Nanobody substitutions against a DUF4890 domain-containing protein

A helical glutamate stood out in this site, hydrogen-bonded by both CDR1 and CDR3 of the starting nanobody. It belonged to the target, a DUF4890 domain-containing protein from Cytophagales.

Target sequence, possibly a single domain of the protein: MTLKFVKHAFSVAMILVSLTSVAQQRQIGTPEERASRQTARMKETLQLSPDQESSVAAINLNYAKQAQSLLEAGGRNLKTAREARSMMKRKDDELEKVLSKDQFKQYQDIKEEMRDAMKERRRQRP

Starting nanobody (VHH): QVQLVETGGGLVQPGGSLRLSCTASGFTSRTFSMTWYRQAPGKQRELVAVIFNSGGNTNYTDSVRGRFTISRDNTKNMVYLQMNSLKPEDTAVYYCNVGSGDSWGQGTQVTVSS

Nothing here was measured: the structures were computed, and every binding outcome was inferred from them. Numbering is sequential along each chain and follows no antibody scheme.

That glutamate, target E113, was held by binder S33 and the backbone of binder G99. Nearby, binder F52 lay across target T45, Q106, D109 and I110, while other CDR2 residues hydrogen-bonded to Q106 and D109. The binder's framework residues Y37 and L47 met target E44.

1. The first variant carried S33R, S54Q and N57V. Binder S33 had hydrogen-bonded to target E113 and binder S54 to target D109, each through backbone and side chain, while binder N57 had bonded to target Q106. When these went in, what we saw was far looser predicted binding, and the starting design remained the current lead. No reliable pose emerged. The longer side chains may not have fitted where the serines had approached the carboxylates, but the cause could not be assigned.

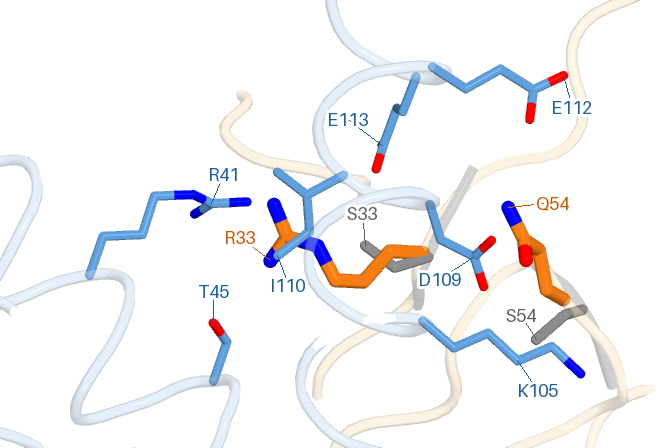
S33R and S54Q laid onto the earlier pose near target D109 and E113, with old side chains in gray, new ones in orange and target residues in blue. Here and below, any dashes link polar atoms that lie close in one sampled model; the discussion ignores those that don't recur across predictions.

2. Next came T31S in CDR1 and N57G in CDR2. Binder T31 had no lasting contact, while N57 had rested on and hydrogen-bonded to target Q106. The pair was worth a look, because it improved predicted binding, and it became the current lead. Neither new residue held the target steadily, but the backbone of binder G56 now bonded to Q106. Glycine's flexibility may have let the loop settle there, although N57G was not tested alone.

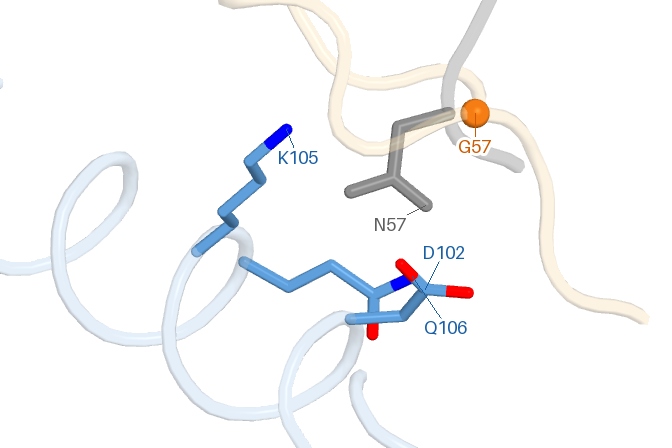
N57G beside target D102, K105 and Q106.

3. This variant combined R30S in CDR1 with G99P in CDR3. Binder R30 had formed a salt bridge with target D116, and G99 by now only grazed target E113. In terms of predicted binding, the pair left the binder on par with the current lead, and it was not kept. S30 had no steady partner, P99 rested on target I110, and the pose shifted, breaking the contacts of binder F32, Y37 and L47 with target E113, E44 and T45, respectively. The new nonpolar packing perhaps offset those losses.

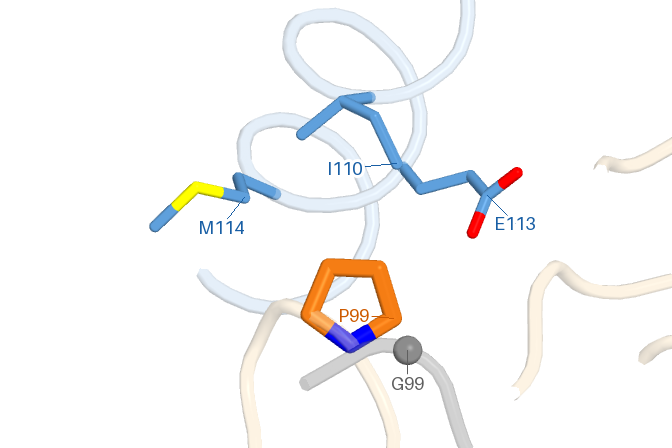
G99P beside target I110, E113 and M114.

4. F52W in CDR2 was paired with G99N. Binder F52 had covered target T45, Q106, D109 and I110, while G99 had brushed target E113. With these introduced, modelled binding held about steady, and the current lead stayed. W52 kept the phenylalanine's partners and added target L46, and the N99 backbone bonded to target R41. Hydrogen bonds appeared from binder S33 to target D109 and from the binder Y60 backbone to target Q47, but binder Y37 lost its bond to E44. A larger aromatic ring seemed to fit, at least in this pairing.

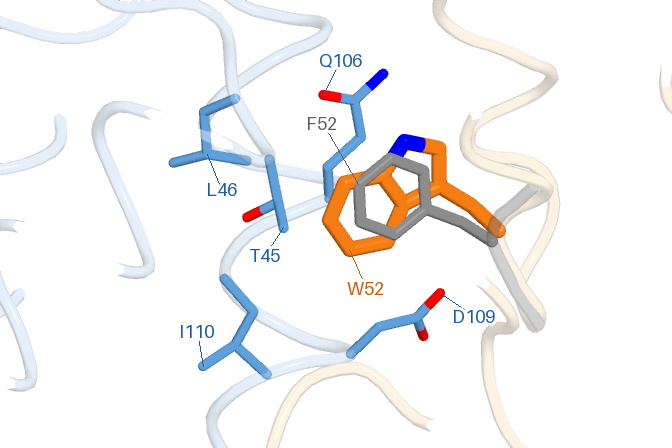
F52W among target T45, L46, Q106, D109 and I110.

5. V50D, G56F and T58I all fell in CDR2. Binder V50 and T58 had lightly touched target T45 and Q106, respectively, and the G56 backbone had bonded to Q106. The set deserved a look, because it severely impaired predicted binding, and it was dropped. With no dependable pose, I could only suspect that phenylalanine disturbed a turn suited to glycine, or that aspartate put a charge in a sheltered spot.

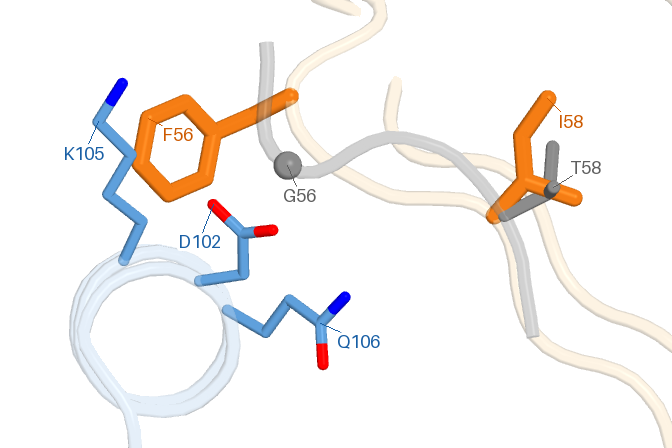
G56F and T58I laid onto the earlier pose, near target D102, K105 and Q106.

6. S54R in CDR2 came with G101L in CDR3. Binder S54 had hydrogen-bonded to target D109, and G101 had no steady partner. For binding the target, the pair was predicted to make the binder superior to the current lead, which it replaced. R54 lay along target D109 and E112 and formed salt bridges with E112 and D116, while L101 covered target A117 and E120. Binder V2 and G26 reached target Q124 and binder F27 met E120, though F52 left D109. Arginine plausibly suited the acidic helix face and leucine the small nonpolar patch at A117, but their contributions could not be separated.

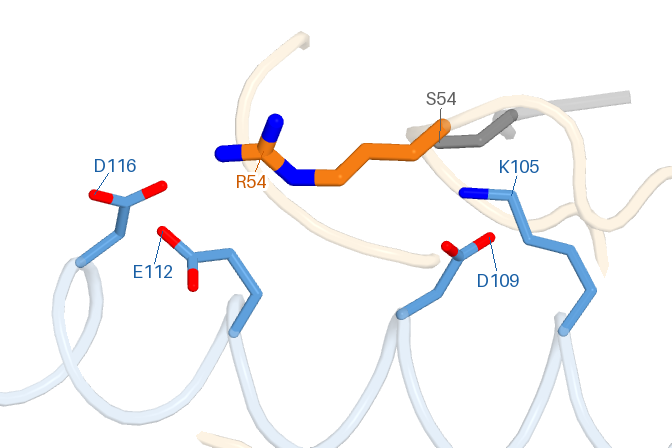
S54R beside target K105, D109, E112 and D116.

7. The next substitutions were F52T and, in CDR3, S100L. Binder F52 had rested on target Q106 and I110, while S100 had hydrogen-bonded to target E113 and, through its backbone, R121. Once these were introduced, we saw much looser computed binding, and the current lead stood. The complex could not be placed with confidence. Losing the aromatic ring, the hydroxyl facing E113, or both could have been responsible.

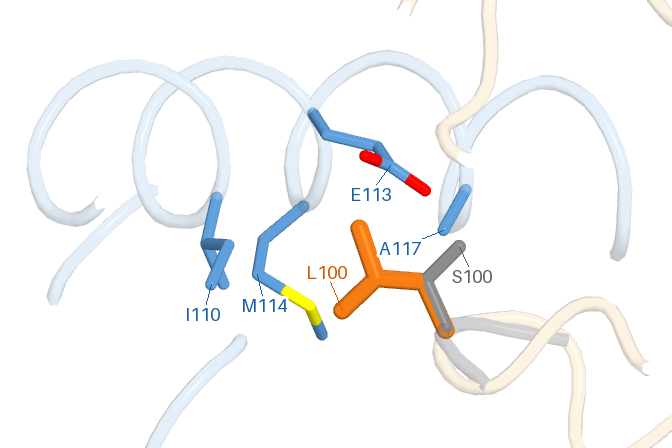
S100L laid onto the earlier pose, near target I110, E113, M114 and A117.

8. G55N and N59Y in CDR2 were joined by L101A. Binder G55 had skimmed target K105 and D109, and L101 had covered target A117 and E120. Binder N59 had leaned on target Q47 while bonding to Q106 and the T45 backbone. The combination merited attention, because it greatly weakened predicted binding, and it was set aside. No trustworthy pose remained. Tyrosine probably could not reproduce the compact amide's hydrogen bonds, and alanine offered less packing surface than leucine.

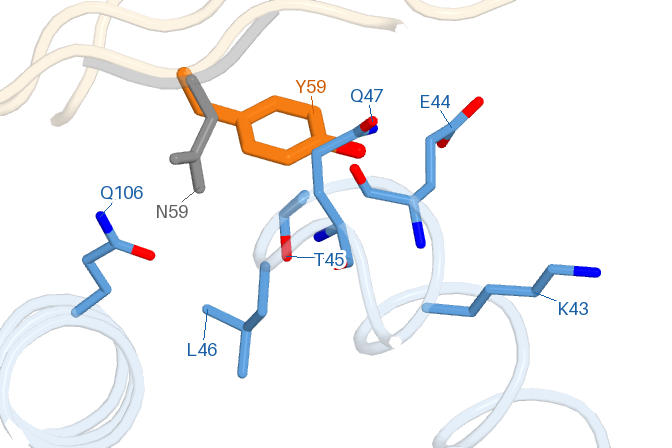
N59Y laid onto the earlier pose, near target T45, Q47 and Q106.

9. F52R, G55E and L101Y were tried together. Binder F52 had sat against target Q106 and I110, G55 at the edge of target K105 and D109, and L101 on target A117 and E120. In modelled binding, this variant was far inferior to the current lead and was not retained. It gave no convincing pose. A charge against I110, or a carboxylate near D109, would be a reasonable suspect, though the tyrosine could not be cleared.

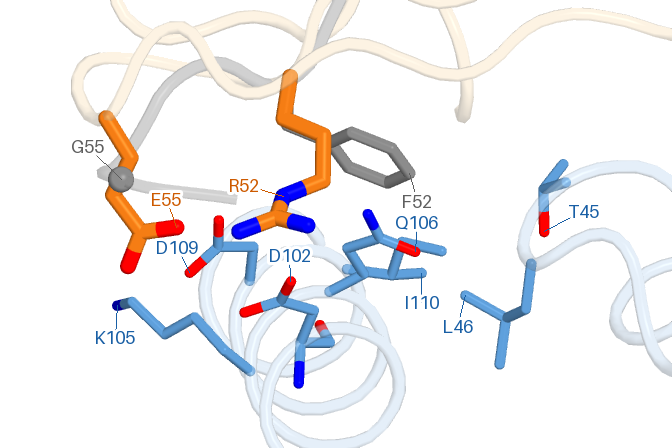
F52R and G55E laid onto the earlier pose, near target K105, Q106, D109 and I110.

10. S31N, F52Q and S100M changed every CDR. Binder S31 had grazed target E113 and D116, F52 had covered target Q106 and I110, and S100 had bonded to target E113 and R121. On introducing them, we saw far looser predicted binding, so the current lead was unchanged. N31 met D116, and Q52 touched target T45 and Q106 but not I110. M100 lay against target R41, E113 and M114, keeping the backbone bond to R121 but not the bond to E113. Binder L47, G56 and N59 also lost contacts. The added packing apparently could not replace the ring and the hydrogen bonds.

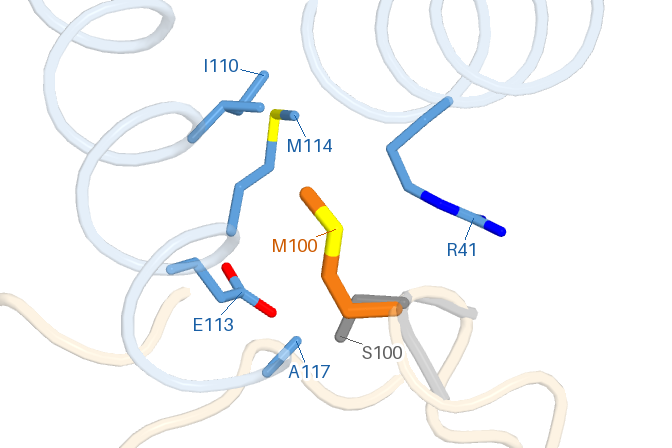
S100M near target R41, E113 and M114, with the old binder laid onto the new pose.

11. G26A in CDR1 accompanied N59K. The binder G26 backbone had bonded to target Q124, and N59 had bridged target T45 and Q106 while touching Q47. The pair was worth examining, because it sharply impaired computed binding, and it went no further. A26 had no stable contact, and K59 lay against target L46, Q47 and Q106 without the asparagine's hydrogen bonds. Binder V2, F32 and L47 lost their packing on target Q124, D116 and T45, respectively. Both ends of the interface seemed to have suffered.

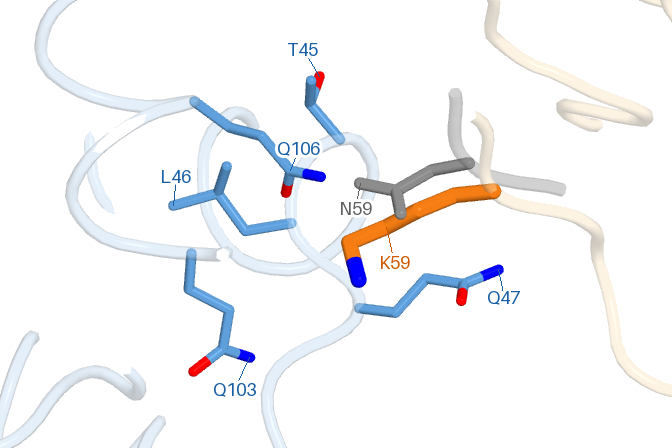
N59K among target T45, L46, Q47 and Q106.

12. This variant carried S31R, N53S and S100T. Binder S31 had brushed target E113 and D116, N53 in CDR2 had brushed target D109 and E113, and S100 had bonded to target E113 and R121. In terms of expected binding, the set made the binder superior to the current lead, and it was carried forward. R31 rested on D116, and S53 hydrogen-bonded to E113. T100 kept the serine's bonds and added packing on target I110 and M114. The binder G55 backbone gained a bond to D109, while binder F32 came off E113. Threonine likely helped by adding a methyl group without giving up the hydroxyl, but no substitution was isolated.

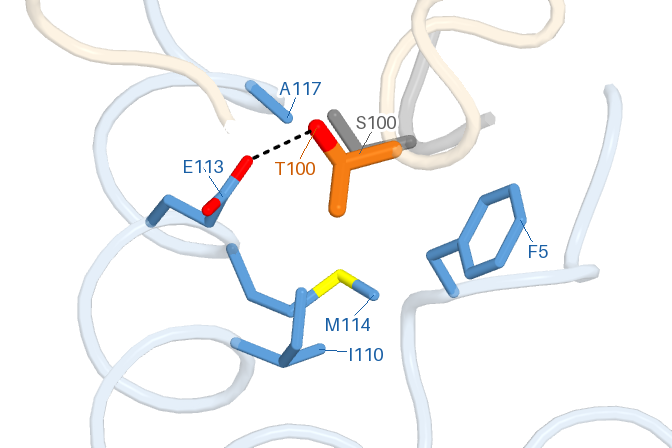
S100T beside target I110, E113, M114 and A117.

13. F27L and R31Y in CDR1 came with F52I. Binder F27 had lain on target E120, R31 on target D116, and F52 on target Q106 and I110. With these in place, we saw much looser modelled binding, and none was kept. L27 lost steady contact and Y31 only grazed target E113, though I52 kept the ring's partners. Binder T28 gained bonds to target E120 and R123, and binder F32 returned to E113, but binder S53 and G56 lost their hydrogen bonds. Hydrophobicity alone at position 52 may not have kept CDR2 seated.

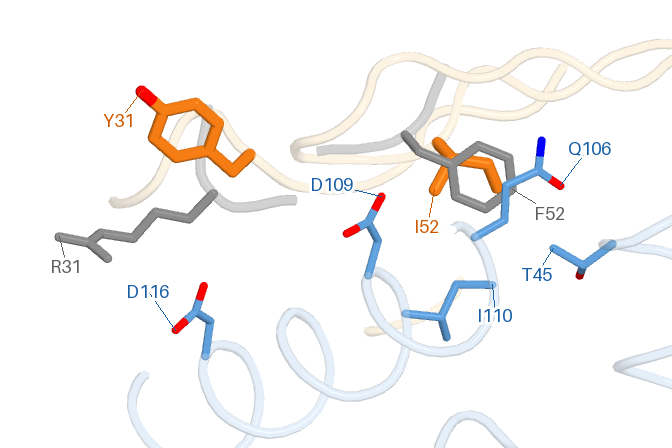
F52I and R31Y with target Q106, D109, I110 and D116.

14. F52W was now combined with R54T. Binder F52 had covered target Q106 and I110, while R54 had lain along target D109 and E112 and formed a salt bridge with D116. The pair repaid a look, because it impaired predicted binding, and the current lead held. W52 added target T45 and L46, and T54 hydrogen-bonded to D109. However, the salt bridge disappeared, binder R31 left D116, and binder G55 and G56 lost their bonds to D109. Since tryptophan had been tolerated in variant 4, losing the arginine seemed the likelier cause.

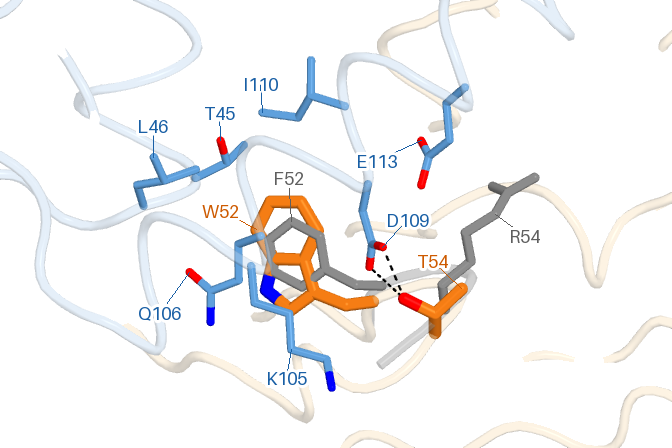
F52W and R54T with target T45, L46, Q106, D109 and I110.

15. S33T in CDR1 was paired with V50D. Binder S33 had bonded to target E113, and V50 had just reached target T45. As to binding the target, the pair was predicted to leave the binder far inferior to the current lead, and it was discarded. T33 preserved the bonds to E113, and D50 found no steady partner. Binder F52 came off target I110, and binder G55 and G56 released target D109. An unpaired charge at the base of CDR2 may have unsettled the loop, which would also fit variant 5, although V50D never appeared alone.

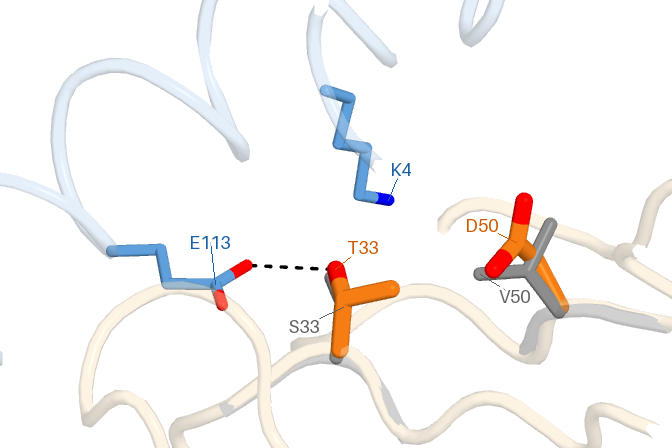
S33T and V50D with target K4 and E113, the old binder laid onto the new pose.

16. R31F and F52R exchanged a charge and a ring. Binder R31 had rested on target D116, and F52 on target Q106 and I110. When these were introduced, what we saw was far looser predicted binding, and the current lead remained. F31 only skimmed target E113 and D116, and R52 kept Q106 but not I110. Binder F32 regained E113, but binder G55 and G56 lost their backbone bonds. Each side chain seemed mismatched, with the ring facing acidic residues and the charge beside a nonpolar one.

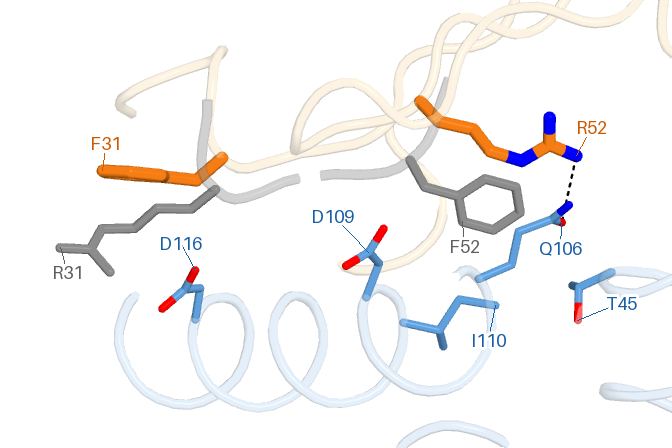
F52R and R31F with target Q106, D109, I110 and D116.

The best design overall was variant 12, which differed from the start by T31R (by way of serine), N53S, S54R, N57G, S100T and G101L. It was predicted to bind far better than the starting nanobody, and its interface was modelled with confidence.

Final sequence: QVQLVETGGGLVQPGGSLRLSCTASGFTSRRFSMTWYRQAPGKQRELVAVIFSRGGGTNYTDSVRGRFTISRDNTKNMVYLQMNSLKPEDTAVYYCNVGTLDSWGQGTQVTVSS

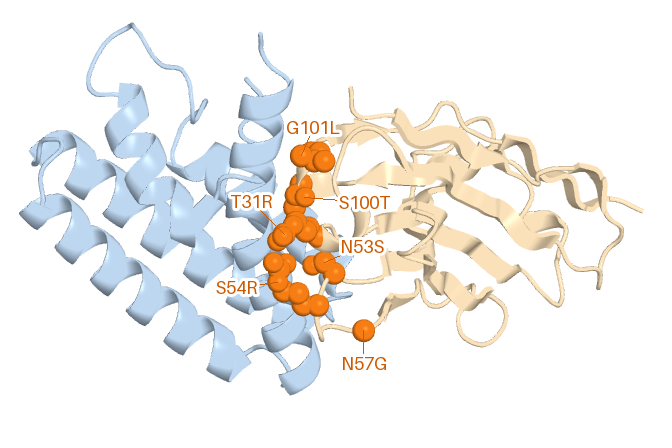
The whole final complex, with the target in pale blue, the binder in pale orange and the side chains that differ from the start as orange spheres.

Because substitutions always came in groups, the preferences of single positions remained inferences. The predictions favored small hydroxyl side chains around target E113, supplied by binder S33, S53 and T100, with the threonine also reaching target I110 and M114. They favored arginine at binder 54, facing target D109, E112 and D116, and perhaps at 31, beside D116. They also favored phenylalanine at binder 52 over target Q106 and I110, with tryptophan apparently tolerated, and leucine at 101 over target A117 and E120. Asparagine at binder 59 tied target T45 to Q106, and glycines at binder 55 to 57 seemed to let the CDR2 backbone approach Q106 and D109. The predictions argued against a nonaromatic residue at binder 52, aspartate at 50, larger residues at 55, 56 or 59, and long side chains without a hydroxyl at 33 or 100.